Biochemist: The target is a PhoU domain-containing protein from Bacillaceae.

Target sequence: MQGEEKLIKALYLCGEDCSSTAIEAFAAANAGEIELAHKKLKEADDSYNCGRAIQLSIIKDTDGKGYREKVLAENYLLLAMNMNNMVREYVRSL

Starting minibinder: RKFRYLMKKLRKIKKKLEKESGVTGELNKEIDKLEDDFSEFLIDKIERIDDEDDVEDYVKLMRKVRKVFKKLRGGDVDEEDVDELEEDFEKLVD

Predicted complex (target, then binder):
């Protein structure tokens, strides 16, 4: 197993953690638990930033196969942060 | 070992923050660099683990590092937070 593949897996895990935590924040806000919602949004930020650190450490692979896997994981992380940002704005509107 | 060196530096910064009423620019740079050093250490470990199933545990530890450093910057970190982080490192990194 290549070390880069383990880092790509870690990127996906960071994105998954970010999006699932943001969904929990959304649910907390709808339940009236605004302080918990903010706490979970901050935790989702932590997951994104962990993913960002990993993304910056990965040596760019020009072979195509590794590049596509990296791009997919990066996009997954980006989409998760977009979800977190949307939930944050929703919670702020309450 | 490098992990223990990182923990010593964390405890030193914690003591500096307890003496000062605010985070100076130089101290903030030390905190940022130390957090980066923790992240780099964990990312390097993820690349070298034998069991891909352990990647998730390392990602969780990266998240805990970020939580501890948020508390450190906010003046909310206590000795238990630092001890728990060290214990989690020992369990996972050996």
């Amino acid at each position: 197993m290549q070390g880069e593949e383990k880092l790509i897996k870690a990127l996906y895990l960071c994105g998954e953690d970010c999006s699932s935590t943001a969904i929990e924040a959304f649910a907390a806000a709808n339940a009236g638990e605004i302080e918990l919602a903010h706490k979970k949004l901050k935790e989702a930020d932590d997951s994104y930033n962990c993913g960002r650190a990993i993304q910056l450490s990965i040596i760019k692979d020009t072979d195509g196969k590794g590049y596509r896997e990296k791009v997919l994981a990066e996009n997954y992380l980006l989409l998760a942060m977009n979800m977190n940002n949307m939930v944050r704005e929703y919670v702020r509107s309450l | 070992r490098k992990f223990r060196y990182l923990m010593k530096k964390l405890r030193k910064i914690k003591k500096k923050l307890e003496k000062e009423s605010g985070v100076t620019g130089e101290l903030n740079k030390e905190i940022d660099k130390l957090e980066d050093d923790f992240s780099e250490f964990l990312i390097d470990k993820i690349e070298r683990i034998d069991d891909e199933d352990d990647v998730e545990d390392y990602v969780k530890l990266m998240r805990k590092v970020r939580k501890v450093f948020k508390k450190l910057r906010g003046g909310d970190v206590d000795e238990e937070d630092v001890d728990e982080l060290e214990e989690d490192f020992e369990k996972l990194v050996d």

Structural biologist: All the structures and outcomes here are computed predictions, with no experimental check.

Biochemist: What does the first trial, E47D/M62V/R66Y, do to the binder?

Structural biologist: It is predicted to be strongly deleterious. At the start, E47 on binder helix 2 rests against target G3 and L7. On helix 3, M62 meets target C50 and I54, and R66 lies along target D46, N49 and C50. The variant has no reliable bound arrangement, so contacts cannot tell us which swap is responsible.

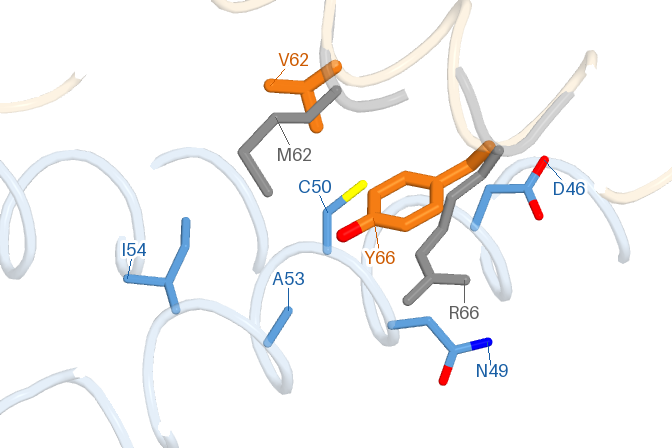
R66Y and M62V overlaid on the starting pose near target D46, C50 and I54, with old side chains gray, new ones orange and target residues blue. Each close-up shows one of several predicted models, with close polar atoms joined by dashes; the discussion ignores those that don't recur across predictions.

Biochemist: What about E52R/M62Q/K67M?

Structural biologist: Predicted binding is much weaker. All three sit on helix 3. Position 52 loses its backbone hydrogen bond and packing with target K9, perhaps through repulsion between positive charges. The polar Q62 keeps target C50 but loses I54, and the uncharged M67 gives up a salt bridge to target E43.

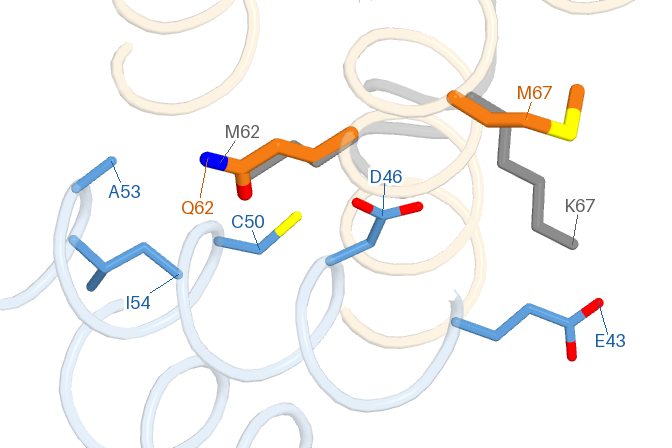
M62Q and K67M near target E43, D46, C50 and I54.

Biochemist: And V55F/K70R?

Structural biologist: This pair is predicted to boost binding and becomes the running best. On helix 3, the larger F55 keeps target K6 and K9 while trading A10 for M1. R70 retains the salt bridge to target D46 and packs against K42, where lysine had a hydrogen bond to the backbone. A few contacts disappear elsewhere, and neither swap can be credited alone.

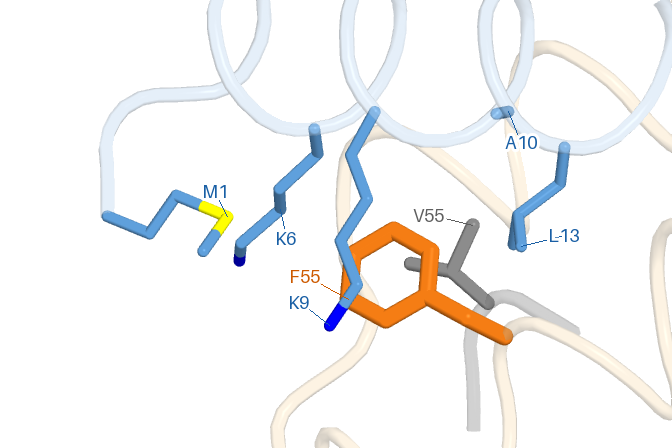
V55F among target M1, K6, K9 and A10.

Biochemist: Building on that, how does I43T/E56D/K67Y fare?

Structural biologist: It is predicted to diminish binding. On helix 2, T43 gains a hydrogen bond to target S57 but loses L7 and A53, probably a poor exchange on such a nonpolar patch. The shorter D56 only grazes target L13, while position 67 stays at the margin of target D46.

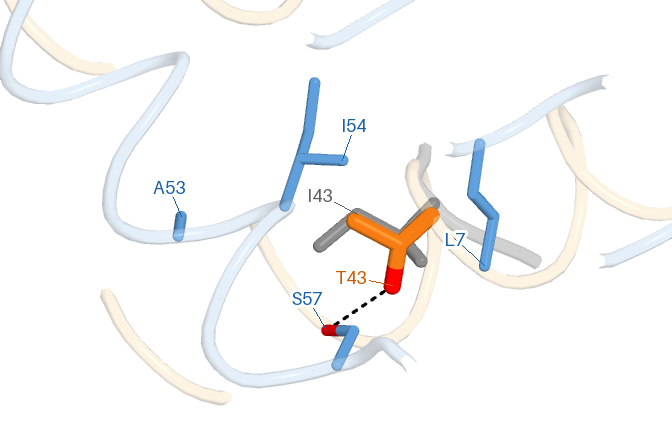
I43T beside target L7, A53, I54 and S57.

Biochemist: What happens with R66W/R70Q?

Structural biologist: Predicted binding is far weaker. In the running best, these arginines cover target K42, D46, N49 and C50. Glutamine cannot replace the charge that R70 pairs with target D46, which may matter, but the variant cannot be placed with confidence.

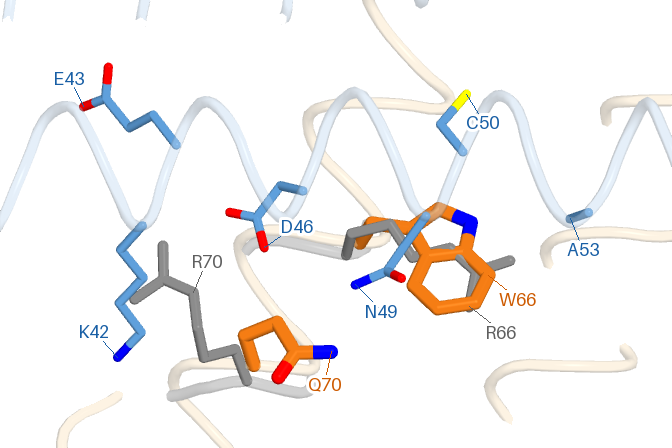
R66W and R70Q with target K42, D46, N49 and C50.

Biochemist: And I49L/E56A/R70I?

Structural biologist: That is also predicted to be strongly deleterious. Beforehand, binder loop residue I49 makes a backbone hydrogen bond to target K6, E56 leans on target L13, and R70 pairs with target D46. Losing that charge pair is again a plausible cause, though there is no trustworthy pose to inspect.

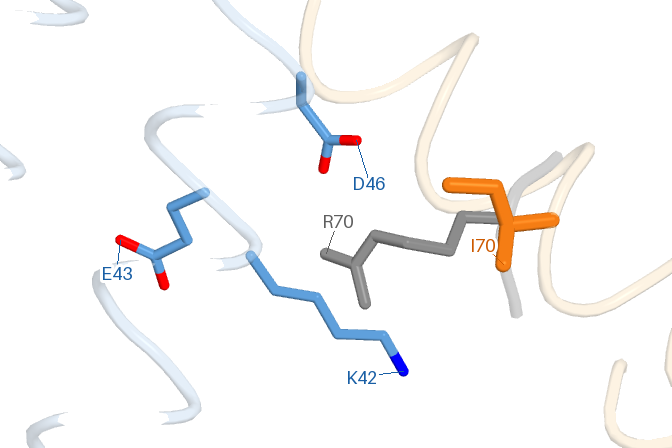
R70I near target K42, E43 and D46.

Biochemist: What does I46V/R66W give?

Structural biologist: Predicted binding is weaker. Trimming I46 on helix 2 removes most of its packing against target L7 and A10. W66 keeps the arginine's partners and adds target A53, so touching more residues is apparently not enough. Either the smaller valine or the bulky ring could be the cost.

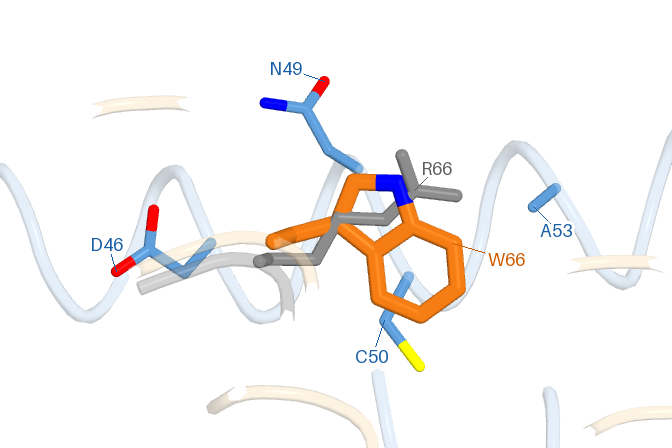
R66W beside target D46, N49, C50 and A53.

Biochemist: How about I43L/M62G?

Structural biologist: It is predicted to diminish binding. L43 holds target I54 but lets go of L7, A53 and S57. G62, with no side chain, only brushes target C50, and glycine also tends to destabilize helices. New polar contacts elsewhere seem unable to offset the lost packing.

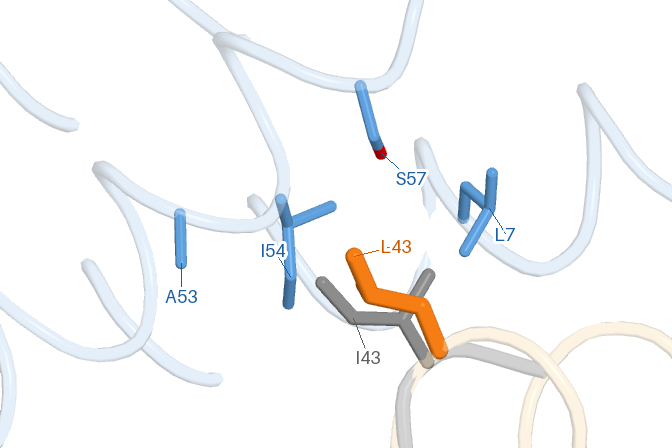
I43L with target L7, A53, I54 and S57.

Biochemist: And the trial with I49A/M62L/D81T?

Structural biologist: It is predicted to be neutral, so the running best stands. A49 keeps the hydrogen bond to target K6, as suits a bond made through the backbone. L62 covers target C50 and I54 just as methionine does. Position 81, on helix 4, has no lasting contact with the target in either form.

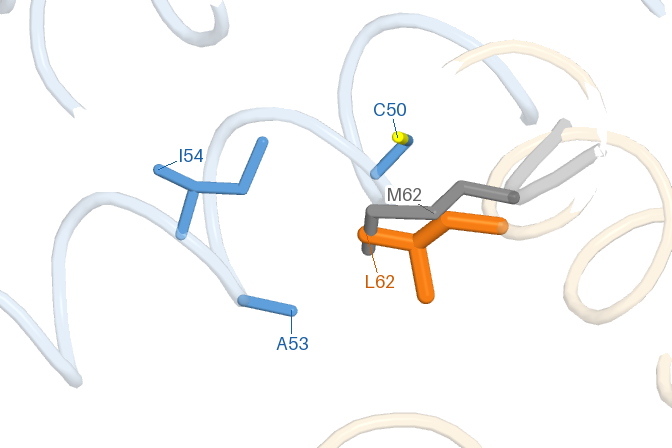
M62L beside target C50, A53 and I54.

Biochemist: What comes of E56K/R66H/R70Y?

Structural biologist: It is predicted to diminish binding sharply. K56 still meets target L13, but H66 retains only target C50, and Y70 rests on target K42 without the salt bridge to D46. Binder helix 2 loses packing too. The two rings probably cannot reproduce the reach and charge of the arginines.

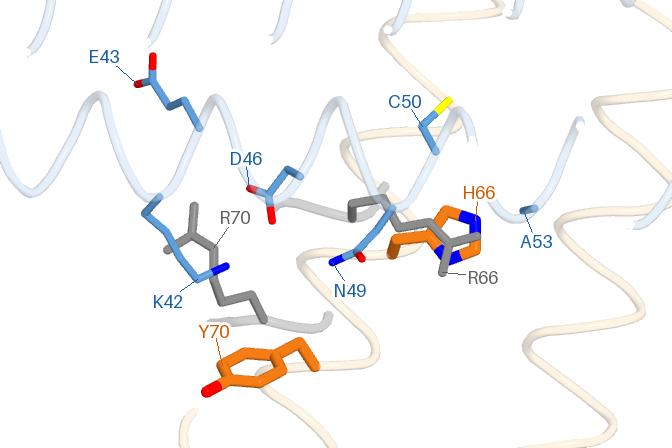
R66H and R70Y near target K42, D46, N49 and C50.

Biochemist: What about E52F/R70K?

Structural biologist: Predicted binding is much weaker. In the running best, E52 forms a salt bridge with target K9, whereas phenylalanine can only pack there. K70 still pairs with target D46 but loses K42. The missing negative charge at 52 is a reasonable suspect, although the return to lysine may contribute.

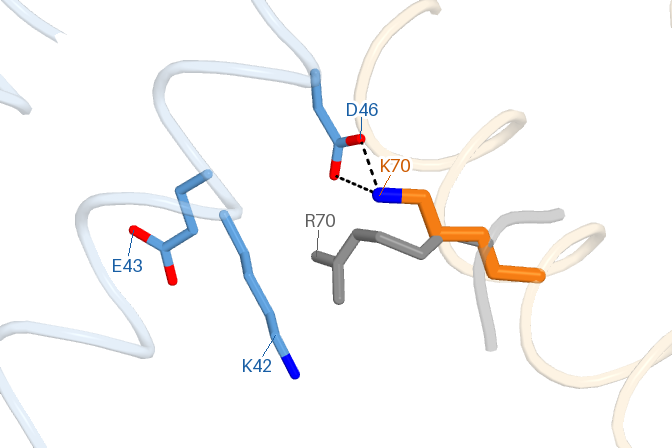
R70K with target K42, E43 and D46.

Biochemist: And R48D/F55D/R70W?

Structural biologist: The set is predicted to be strongly deleterious. Position 48, on helix 2, only skims target K6 either way. D55 gains a salt bridge to target K9 and contact with L13, but leaves M1 and K6. W70 loses the salt bridge to target D46. One new charge pair apparently cannot make up for these losses.

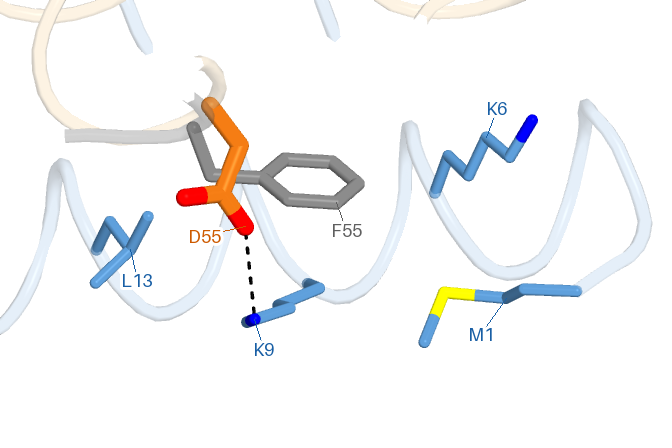
F55D among target M1, K6, K9 and L13.

Biochemist: How does F55S/R70N compare with the running best?

Structural biologist: Predicted binding is weaker. The small serine hardly reaches target K6, K9 and L13, and N70 offers target D46 a hydrogen bond in place of a salt bridge. Binder E52 also loses its salt bridge to target K9. Both reduced packing and lost charge pairing could contribute.

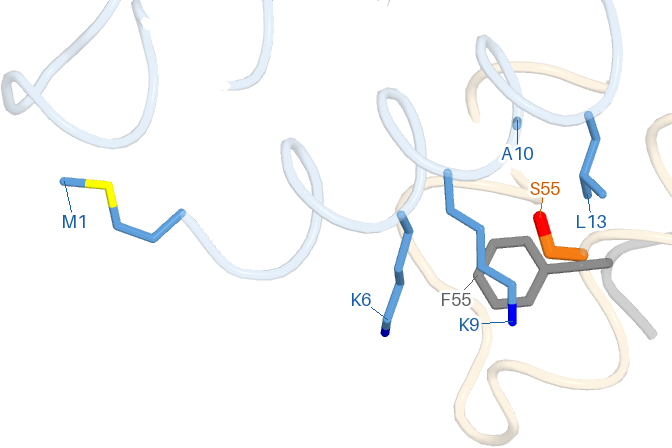
F55S near target M1, K6, K9 and L13.

Biochemist: What does M62L/R66M/G74E do?

Structural biologist: It is predicted to be beneficial, and all three swaps enter the running best. L62 keeps target C50 and I54. M66 keeps target D46, N49 and C50, suggesting that a long, flexible chain serves here without a charge. Farther along helix 3, E74 adds a salt bridge to target K42, an appealing explanation that this trial does not isolate.

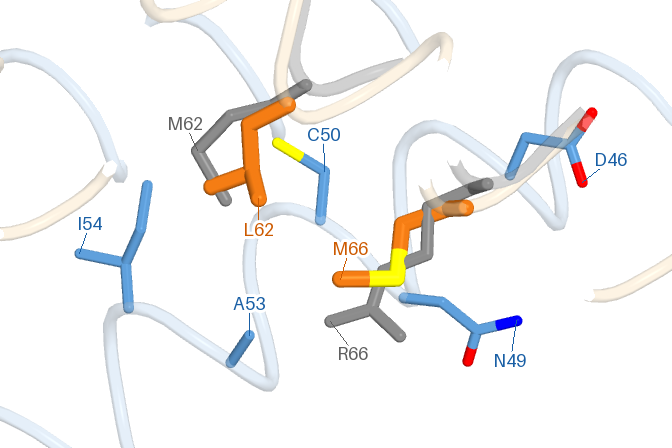
R66M and M62L beside target D46, N49, C50 and I54.

Biochemist: From there, what about K9P/I49A/K67R?

Structural biologist: Predicted binding is stronger, making this the running best. The contacts do not explain why. Binder position 9, on helix 1, has no stable target contact, and proline usually disrupts helices. A49 keeps its backbone bond to target K6, R67 meets target D46 as lysine did, and binder D50 actually loses a salt bridge to target K6.

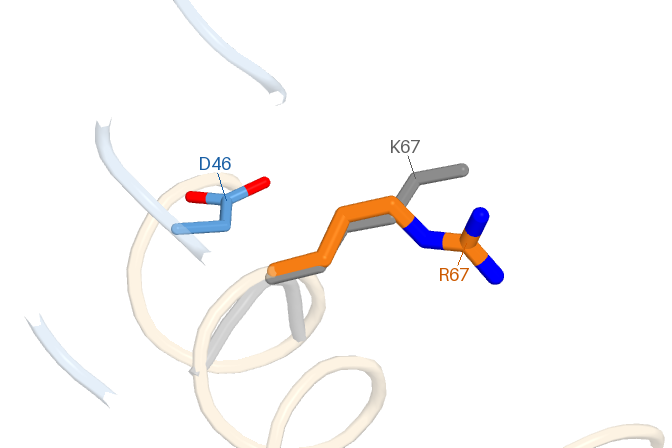
K67R next to target D46.

Biochemist: And E47L/L62F/R63F?

Structural biologist: It is predicted to be neutral and is not carried forward. L47 keeps target G3 and L7, adds a backbone hydrogen bond to K6, and removes a negative charge near D61. F62 still covers target C50 and I54. On helix 3, F63 picks up target C14 but sacrifices the salt bridge to D17. Gains and losses may cancel.

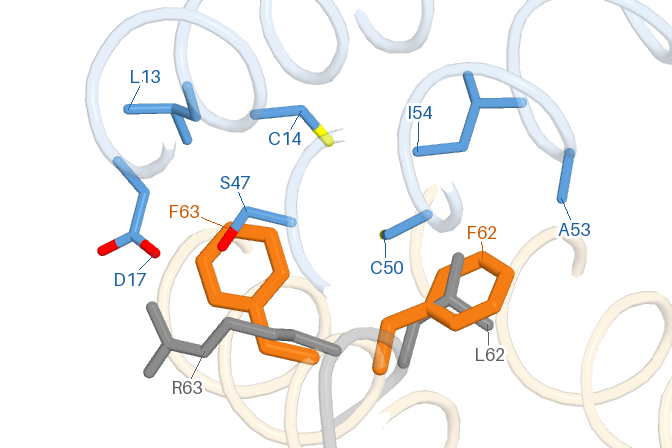
R63F and L62F among target C14, D17, S47, C50 and I54.

Biochemist: How does E47D/A49L/R63H fare?

Structural biologist: It is predicted to be deleterious. D47 keeps target G3 and L7, and L49 adds packing against target K6. H63 makes hydrogen bonds to target D17 and the E43 backbone, but loses the D17 salt bridge and the packing on S47 and C50. Giving up both charge and coverage may be the problem.

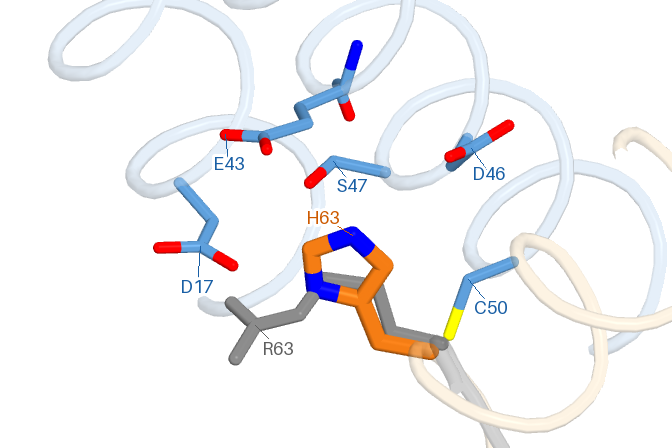
R63H with target D17, E43, D46, S47 and C50.

Biochemist: What about K29E/F55V?

Structural biologist: Predicted binding is essentially unchanged, and the running best stays. Position 29, on helix 2, makes no persistent target contact. V55 keeps target K6 and A10 but loses K9, while binder I46 gains packing nearby. An aromatic ring at 55 therefore seems dispensable in this background.

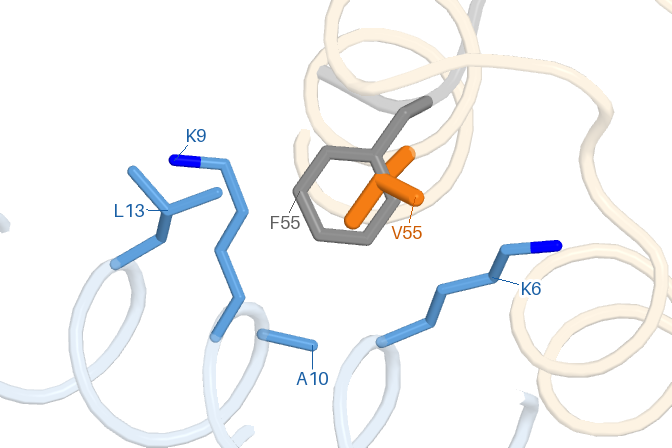
F55V beside target K6, K9, A10 and L13.

Biochemist: Which design is best overall?

Structural biologist: The one carrying K9P/I49A/V55F/M62L/R66M/K67R/K70R/G74E. Its predicted binding is much stronger than that of the starting design, and its interface is modelled with confidence.

Final sequence: RKFRYLMKPLRKIKKKLEKESGVTGELNKEIDKLEDDFSEFLIDKIERADDEDDFEDYVKLLRKVMRVFRKLREGDVDEEDVDELEEDFEKLVD

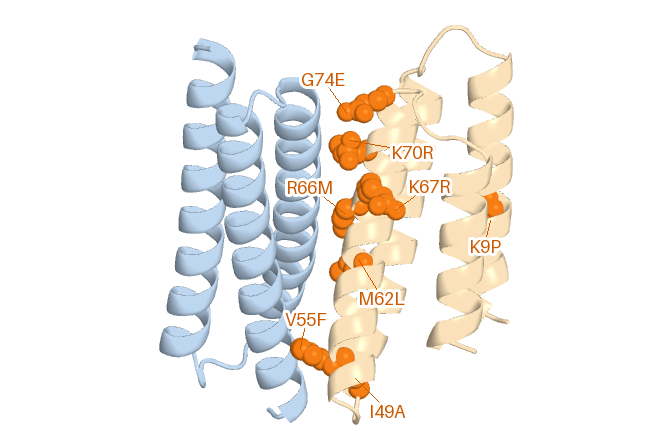
The final complex, with the target pale blue, the binder pale orange and side chains that differ from the start as orange spheres.

Biochemist: So what does this target want from a binder?

Structural biologist: The predictions favor nonpolar packing from binder helices 2 and 3, flanked by matched charges. Because the swaps come in groups, individual preferences are inferences. Isoleucines at 43 and 46 suit the patch around target L7 and I54, and phenylalanine or valine at 55 suits target K6 and A10. Position 62 takes a sizeable hydrophobic side chain, such as leucine, methionine or phenylalanine, against target C50 and I54. Position 66 does best with flexible methionine or arginine, while loop position 49 works through its backbone and can be small.

The favored charge pairs are binder E52 with target K9, binder R63 with target D17, binder R70 with target D46, and binder E74 with target K42, although phenylalanine at 63 is tolerated in one combination. The predictions argue against small or polar side chains at 43, 55 and 62, rings at 66, removing the acid at 52, and replacing the arginine at 70.